The target was a bacterial FeoA domain protein: MSLTDVQGGKRVRFVAVDGGRVLQGRLAALGLVPGAEIQVVQNEGRGPVILSVGSSRMALGRGMADKILVI

The starting binder was a nanobody: QVQLQESGGGLVQAGGSLRLSCAASGSISSIRTTGWYRQAPGKEREFVAAIKYNGRLFYADSVKGRFTISRDNAKNTVYLQMNSLKPEDTAVYYCAVQVLIGEYRTYWGQGTQVTVSS

Co-folded model of the target and the binder:
């Protein structure tokens, strides 16, 4: 699944990103590395996906959220 | 419930190719993602490649440019074409599907051995 497939309130783990090393590095700086636990706070099917990694919250646009594989 | 059957593993020399198949049966209409993972002795299972229902592809960095994942919807089968194989690719390869039926579930195949000799 990607993050766009995950309902709000669910916990998943980061697996991979469809992107190059620059994108991978930026996600890693936000705590999105292989094995990281992600709490999906809000996903209404339109608009950004709101997630929590550790104590940090962030909003991802749906195009970016679709590039993040989780399990 | 979804049942998975992997096939196509075997012994191959470095530089060679193999094609793995993952045939899905059962409640397959809810499959959102099909992927391949691998586990070498003494290591954790690691991601290899995946294909989403919408066609988006994912690859581990270690296999990009060498492995290609594809899907045949008529046969409910996902393939992993593995080219330019290296001894480091030696592992048991597992097919996994992620489904959404009220909740998210992951179903795993039993695995197929790939051995790459130098």
């Amino acid at each position: 699944m990607s993050l766009t497939d995950v309902q709000g309130g669910k916990r998943v783990r980061f697996v991979a990103v469809d992107g190059g090393r620059v994108l991978q590095g930026r996600l890693a700086a936000l705590g999105l590395v292989p094995g990281a636990e992600i709490q999906v706070v809000q996903n209404e099917g339109r608009g950004p996906v709101i997630l929590s990694v550790g104590s940090s919250r962030m909003a991802l646009g749906r195009g970016m959220a679709d590039k993040i594989l989780v399990i | 419930q979804v049942q998975l059957q992997e096939s196509g593993g075997g012994l191959v020399q470095a530089g060679g190719s193999l094609r793995l198949s993952c045939a899905a049966s059962g409640s397959i209409s809810s499959i959102r993602t099909t992927g391949w993972y691998r586990q070498a002795p003494g290591k954790e299972r690691e991601f290899v490649a995946a294909i989403k229902y919408n066609g988006r592809l994912f690859y581990a960095d270690s296999v990009k440019g060498r492995f290609t994942i594809s899907r045949d919807n008529a046969k409910n089968t996902v393939y992993l074409q593995m080219n330019s194989l290296k001894p480091e690719d030696t592992a048991v390869y597992y097919c996994a599907v992620q489904v959404l039926i009220g909740e998210y579930r992951t179903y795993w195949g039993q695995g197929t051995q790939v051995t790459v000799s130098s």

Nothing here was tested at the bench; all structures and effects on binding were predicted by a model. Residues are numbered sequentially along each chain, without an antibody numbering scheme.

The site joined the target's N-terminus, around M1 and D5, to its C-terminal stretch, D66 to I71, and a neighboring segment, V15 to D18. It offered acidic side chains beside a hydrophobic strand surface. The nanobody's CDR1 and CDR3 met the N-terminus, CDR2 faced the aspartates, and framework F47 lay against target V15, A16 and L69.

Each variant was built on the best design so far, which we will call the reference.

## Positions 53 and 58

Incorporating Y to F at position 53 and F to L at position 58, both in CDR2, was predicted to reduce affinity. Y53 had only grazed target D5, and F53 made no steady contact. F58 had covered target D18, K67, I68 and L69, whereas leucine reached only D18 and L69. Losing the broad ring probably hurt, though the mutations were not separated. The reference stayed.

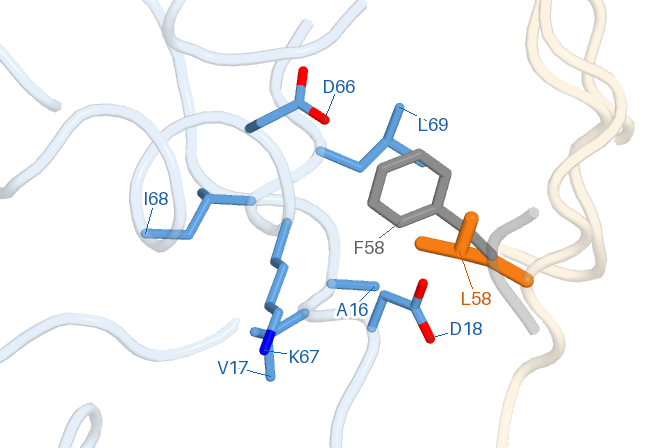
F to L at position 58 near target D18, K67, I68 and L69, with the old side chain gray, the new one orange and target residues blue. Only one of the repeated predictions is pictured each time, with dashes for its possible hydrogen bonds; a bond that most other predictions lack is treated as absent in the text.

## Positions 56 and 104

After R to A at position 56 in CDR2 and Y to L at position 104 in CDR3, predicted binding was reduced. R56 had formed salt bridges with target D18 and D66, which alanine could not replace. Y104 had packed against target M1, D5 and V6 and hydrogen-bonded to the backbone from D5 to Q7; leucine kept only the M1 contact. Either loss could have mattered, and neither mutation was kept.

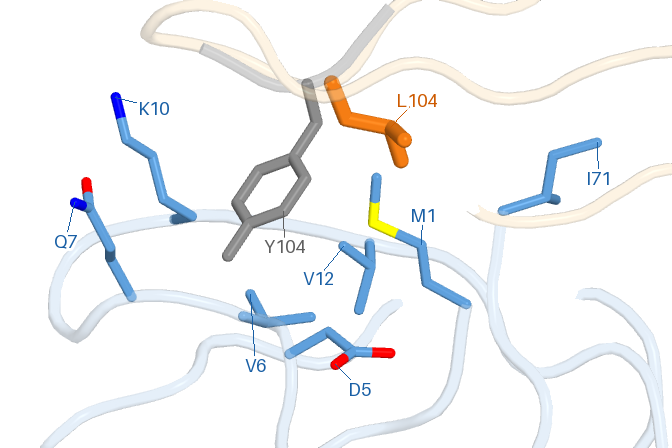
Y to L at position 104, near target M1, D5, V6 and Q7.

## Positions 33 and 104

The model suggested that T to I at position 33 in CDR1, with Y to F at position 104, left affinity far lower. Isoleucine traded threonine's hydrogen bond to the target's M1 backbone for packing on M1 and L69. Phenylalanine still lay against M1 and D5 but, lacking a hydroxyl, lost tyrosine's backbone hydrogen bonds. The new packing apparently did not compensate, and the starting design remained the reference.

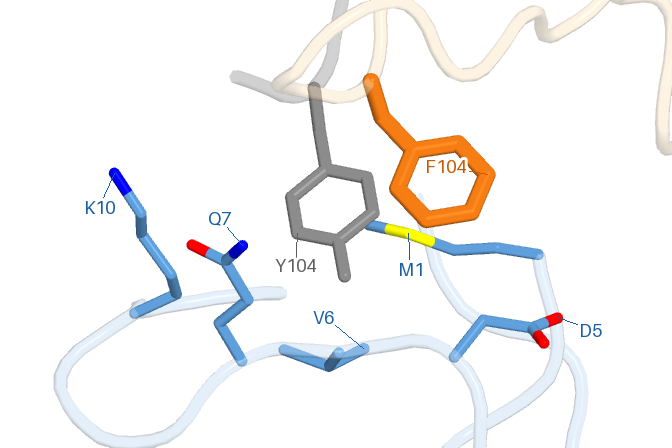
Y to F at position 104, near target M1, D5, V6 and Q7.

## Positions 52 and 101

The predicted outcome of K to R at position 52 in CDR2 and I to L at position 101 in CDR3 was an improvement. Arginine retained lysine's hydrogen bond to target S2 and salt bridges with D5 and D66, while neither residue at 101 made steady contact. Elsewhere, binder Y37 gained packing on target I71, and F58 shifted from I68 toward A16 and V17. Arginine's broader charged group may have seated the binder better, but its own contacts did not explain the gain. Both mutations entered the reference.

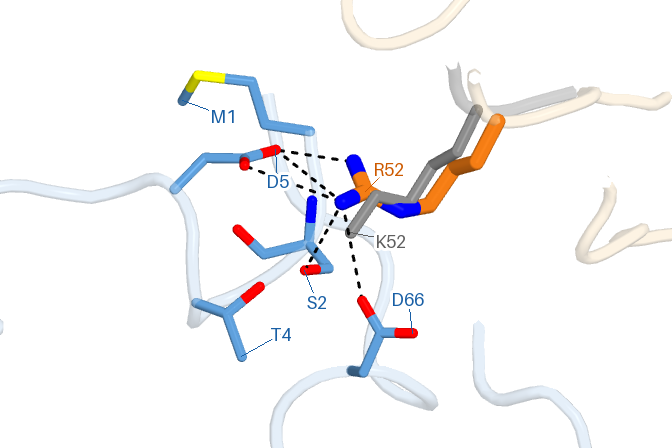
K to R at position 52, near target S2, D5 and D66.

## Positions 52 and 98

In the modelled complex, the variant with R to K at position 52 and Q to H at position 98 in CDR3 bound far less favorably than the reference. Lysine preserved the salt bridges and added a hydrogen bond to target T4. Histidine, however, lost glutamine's hydrogen bonds to the backbone of target M1 and V70, packing on I71 instead. Binder Y37 and W108 also left I71. A flexible amide may be well suited to bridging the target's two ends. Both mutations were dropped.

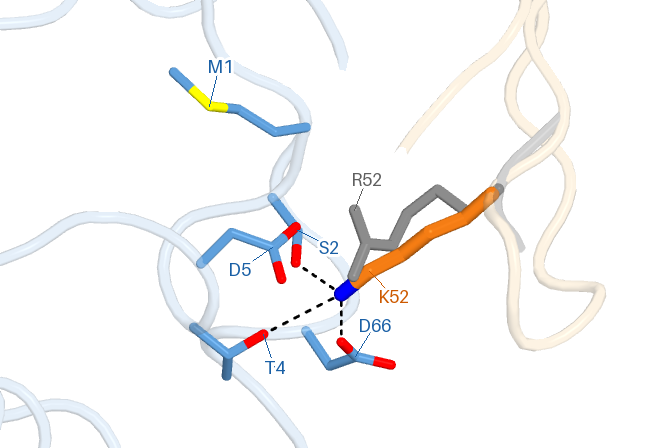
R to K at position 52, near target S2, T4, D5 and D66.

## Positions 98 and 104

The bottom line on Q to M at position 98 and Y to I at position 104 was poorer predicted binding. Methionine packed on target M1 and I71 but could not reproduce glutamine's backbone hydrogen bonds. Y104, which in this reference touched target M1, V12 and I71, gave way to an isoleucine on M1 and V6. The result again fitted a need for polar contacts at 98, without isolating it. The reference stood.

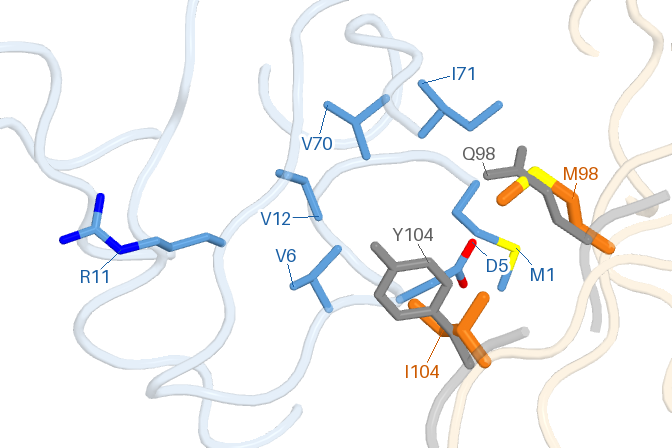
Q to M at position 98 and Y to I at position 104, near target M1, V6, V12, V70 and I71.

## Positions 32 and 56

Incorporating R to F at position 32 in CDR1 and R to L at position 56 was predicted to reduce affinity sharply. R32 had paired with target D5, and R56 with D18 and D66. With hydrophobic side chains in their place, the model could not position the binder reliably, so no new contacts could be read. The variant was set aside.

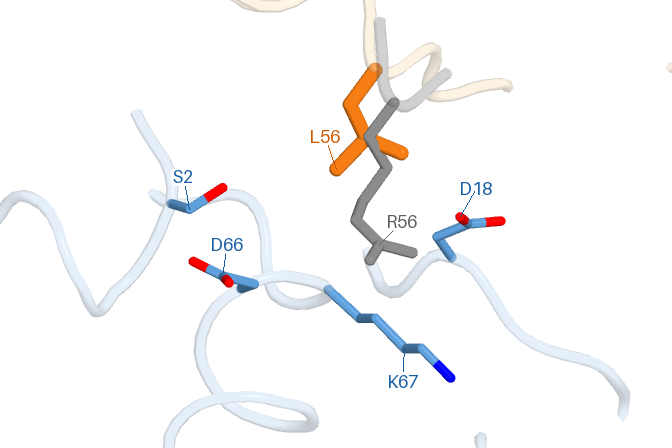
R to L at position 56, near target D18, D66 and K67.

## Positions 32 and 56 again

After R to S at position 32 and the same R to L at position 56, predicted binding was about unchanged, and the reference stayed. Serine merely brushed target M1 and D5, and leucine D18 and D66. Binder Y104 gained packing on V6 and a hydrogen bond to the Q7 backbone, perhaps compensating. So these arginines' salt bridges were not indispensable. Because this variant differed from the previous one only at 32, a small polar residue was evidently tolerated there far better than phenylalanine.

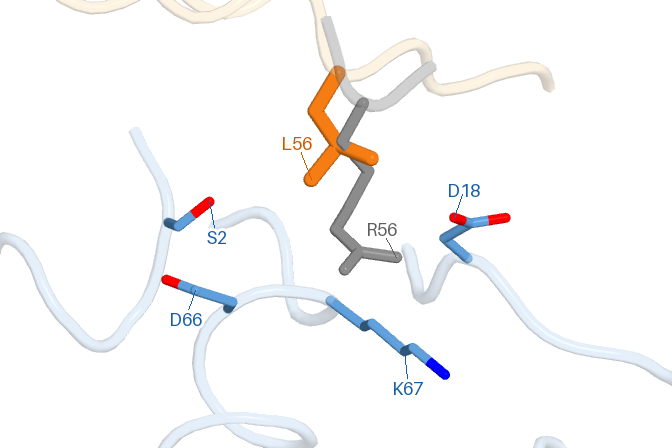
R to L at position 56, beside target S2, D18, D66 and K67.

## Positions 33 and 58

The model suggested that T to D at position 33 and F to E at position 58 left affinity much lower, and it found no dependable arrangement for the complex. T33's hydrogen bond to target M1 and F58's packing from A16 to L69 had both been put at stake. Carboxylates plausibly suited neither that largely hydrophobic surface nor the nearby target aspartates. Neither mutation was kept.

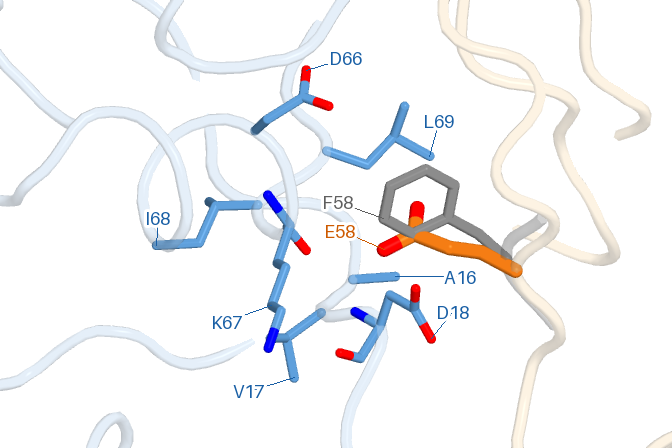
F to E at position 58, laid onto the earlier design's pose near target A16, V17, D18, K67 and L69.

## Positions 53 and 104

For Y to D at position 53 and Y to R at position 104, the computed outcome was an improvement. Position 53 made no steady contact before or after. Arginine at 104 kept the packing on target M1, gave up V12 and I71, and hydrogen-bonded to the R11 backbone. Binder R52 exchanged its D5 salt bridge for a hydrogen bond to the D66 backbone. Arginine's long stem and polar tip may have suited this spot, though the credit could not be divided. Both mutations were carried forward.

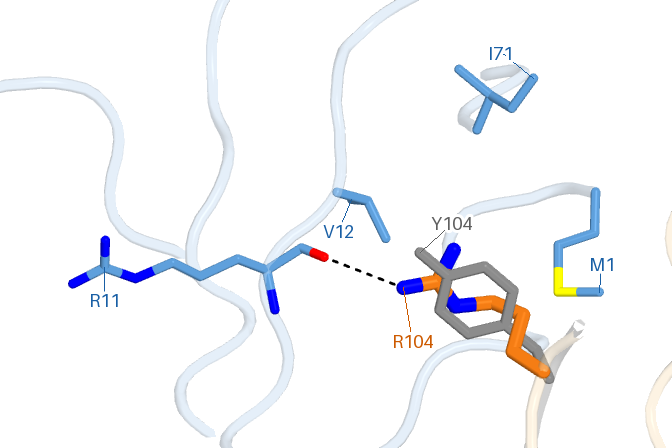
Y to R at position 104, near target M1, R11, V12 and I71.

## Positions 56 and 99

In the model, the variant with R to E at position 56 and V to A at position 99 in CDR3 bound far less favorably than the reference, with no reliable placement. V99 had scarcely touched target M1, whereas R56 had paired with D18 and D66. Repulsion between glutamate and those aspartates seemed the likelier cause, since neutral leucine had once been tolerated there. The reference was retained.

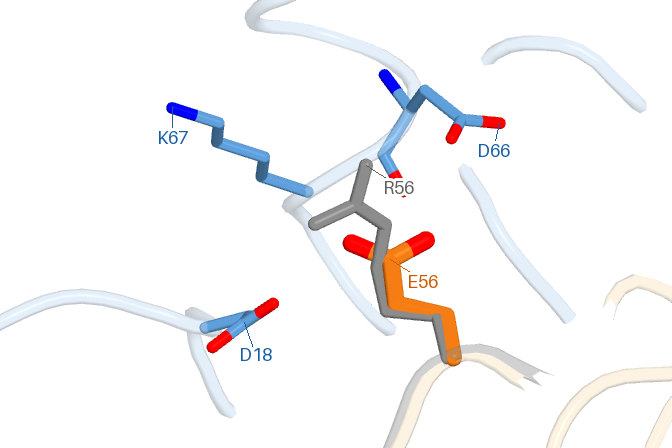
R to E at position 56, laid onto the earlier design's pose near target D18, D66 and K67.

## Position 33

The bottom line on T to A at position 33 was improved predicted binding. Alanine gave up the hydrogen bond to the target's M1 backbone and only lightly touched M1 and L69. No new interaction explained the gain, but this mutation came alone, so the credit was its own. Perhaps space was tight and a smaller side chain relieved crowding. This became the reference.

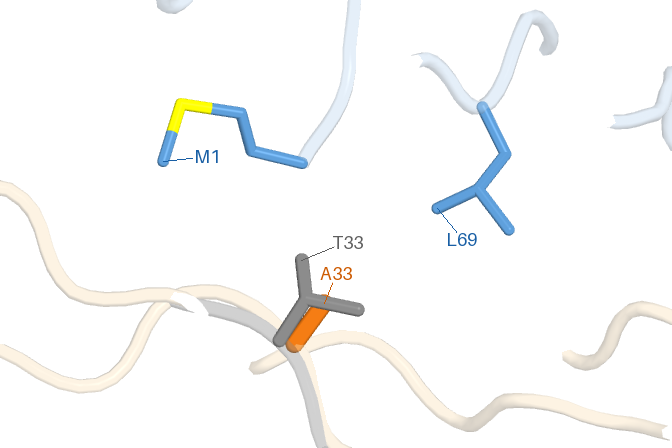
T to A at position 33, near target M1 and L69.

## Position 99

Incorporating V to I at position 99 was predicted to leave affinity about the same. Both side chains only skimmed target M1, so the extra carbon apparently found nothing useful to pack against. Valine stayed.

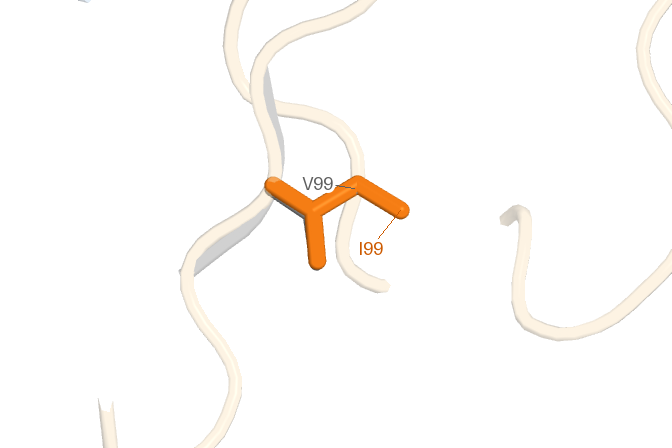
V to I at position 99, with no target residue close enough to be drawn.

## Positions 33 and 52

After A to R at position 33 and R to K at position 52, predicted binding was greatly reduced, and the binder's placement became uncertain. A33 had sat lightly against target M1 and L69, while R52 had engaged S2 and D66. Lysine had allowed a defined complex before, making a long, charged residue at 33 the stronger suspect. Both mutations were dropped.

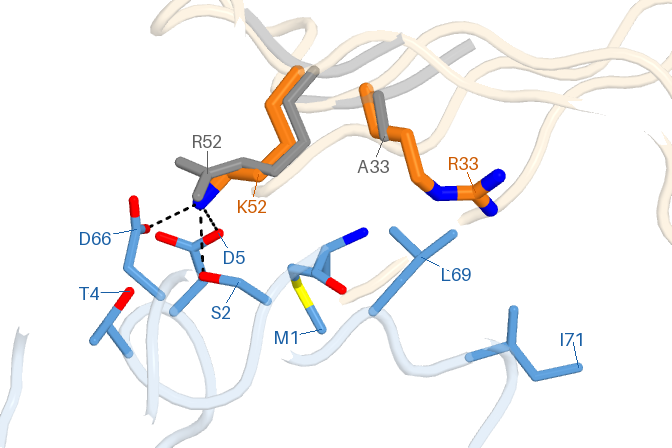
A to R at position 33 and R to K at position 52, near target M1, S2, D5, D66 and L69.

## Position 32

The model suggested that R to L at position 32 left affinity far lower. Leucine still packed on target M1 and D5 but lost the D5 salt bridge. Binder R52 picked up that pairing, while Y37 lost contact with I71. Given the earlier serine variant, missing charge was probably not the whole explanation; hydrophobic bulk against an aspartate may have been the larger problem. R32 remained.

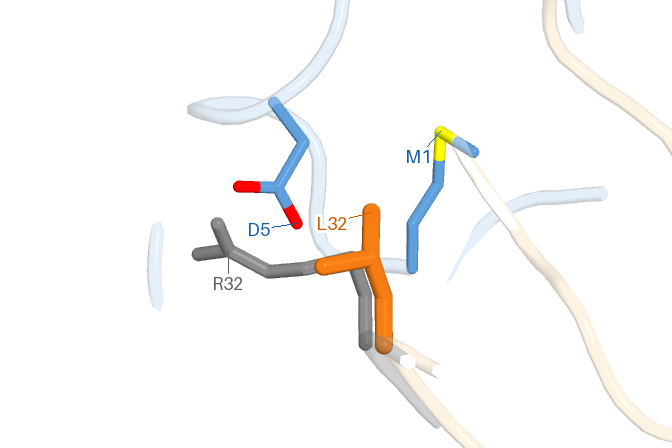
R to L at position 32, near target M1 and D5.

## Positions 52 and 104

The predicted outcome of R to K at position 52 and R to F at position 104 was a loss. Lysine kept target S2 and D66 and added a D5 salt bridge, but lost the hydrogen bond to the D66 backbone. Phenylalanine packed on M1, D5 and V6, where arginine by then touched only M1. Meanwhile, binder R32 lost its own D5 salt bridge. Wider packing may not have repaid the rearranged polar network, and the reference held.

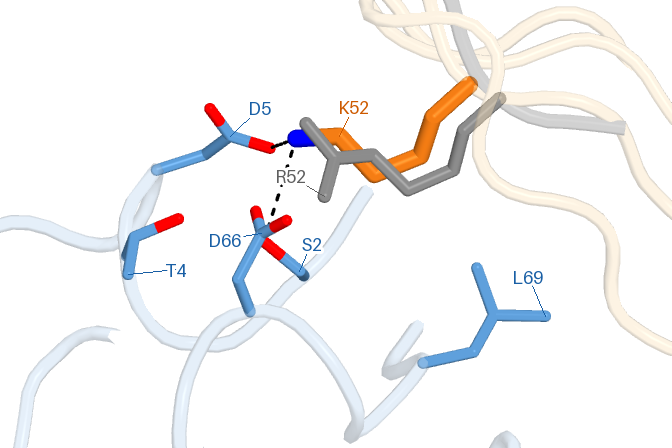
R to K at position 52, near target S2, D5 and D66.

## Positions 32 and 56 revisited

In the modelled complex, the variant with R to H at position 32 and R to G at position 56 bound far less favorably, with no trustworthy geometry. The arginines had engaged target D5, D18 and D66. A mostly neutral ring at 32 may have fitted poorly, as phenylalanine seemed to, and glycine may have loosened CDR2. Neither mutation was kept.

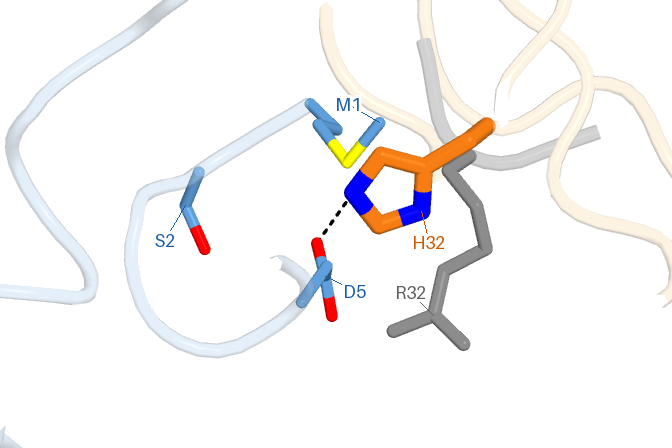
R to H at position 32, near target M1, S2 and D5.

## Position 33 again

The bottom line on A to M at position 33 was much poorer predicted binding. Methionine packed on target M1 and L69, which alanine had only grazed. Yet binder Y37 and W108 lost I71, and R52 lost its hydrogen bond to the D66 backbone. The added bulk seemed to prop the surfaces apart, consistent with alanine's advantage over threonine. Alanine stayed.

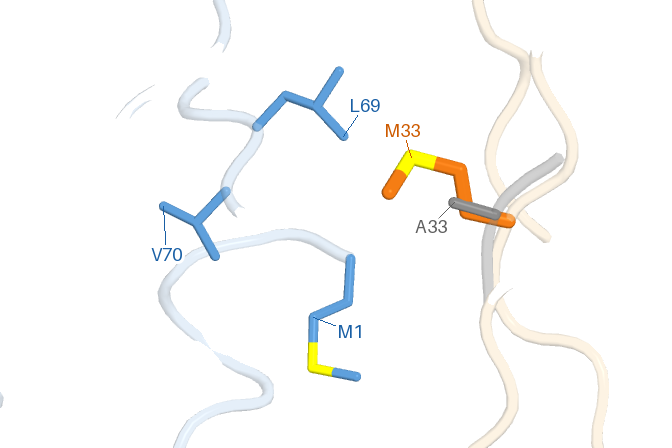
A to M at position 33, near target M1, L69 and V70.

## Positions 54 and 56

Incorporating N to R at position 54 in CDR2 and R to K at position 56 was predicted to reduce affinity greatly. N54's hydrogen bond to target D66 gave way to a glancing contact. Lysine at 56 kept D18 but lost D66 and K67, and binder R52 lost its hydrogen bond to S2. Extra positive charge apparently could not substitute for well-placed side chains. The reference was unchanged.

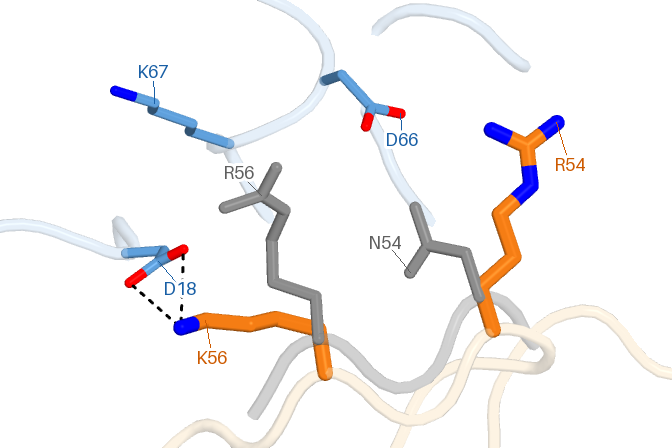
N to R at position 54 and R to K at position 56, near target D18, D66 and K67.

The best design overall was the variant that introduced A33, which also carried R52, D53, L101 and R104. It was predicted to bind far better than the start, with a confidently modelled interface.

Its sequence was: QVQLQESGGGLVQAGGSLRLSCAASGSISSIRATGWYRQAPGKEREFVAAIRDNGRLFYADSVKGRFTISRDNAKNTVYLQMNSLKPEDTAVYYCAVQVLLGERRTYWGQGTQVTVSS

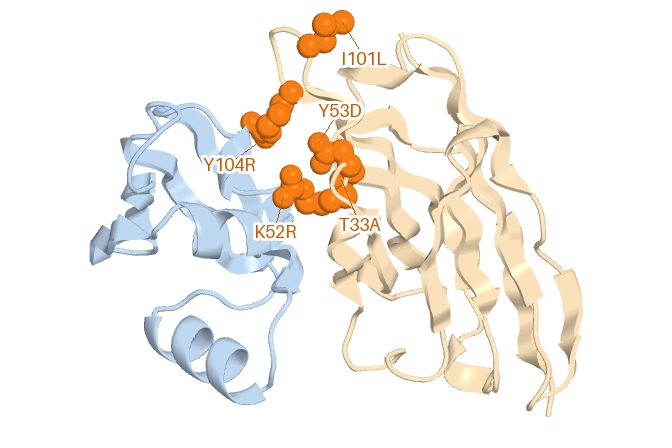
The final complex, with the target pale blue, the binder pale orange and side chains that differ from the start as orange spheres.

For this target, the predictions favored a polar network around the aspartates: binder R32 at target D5, R52 at S2 and D66, N54 at D66, and R56 between D18 and D66. Beside it, they favored aromatic cover, with binder F47 and F58 over the target's A16 and L69 surface and Y37 and W108 on I71, although of these only F58 was varied. Around target M1, they favored glutamine at 98 for backbone hydrogen bonds, arginine at 104 and, most clearly, little more than a methyl group at 33.

The things to avoid were bulk at 33, large uncharged side chains at 32 and, on the evidence of paired mutations, acids at 56 or 58 and replacements for the amides at 54 and 98. Positions 53, 99 and 101 made little direct contact. Throughout, added packing or charge counted for little in the predictions when it unsettled the neighboring interactions.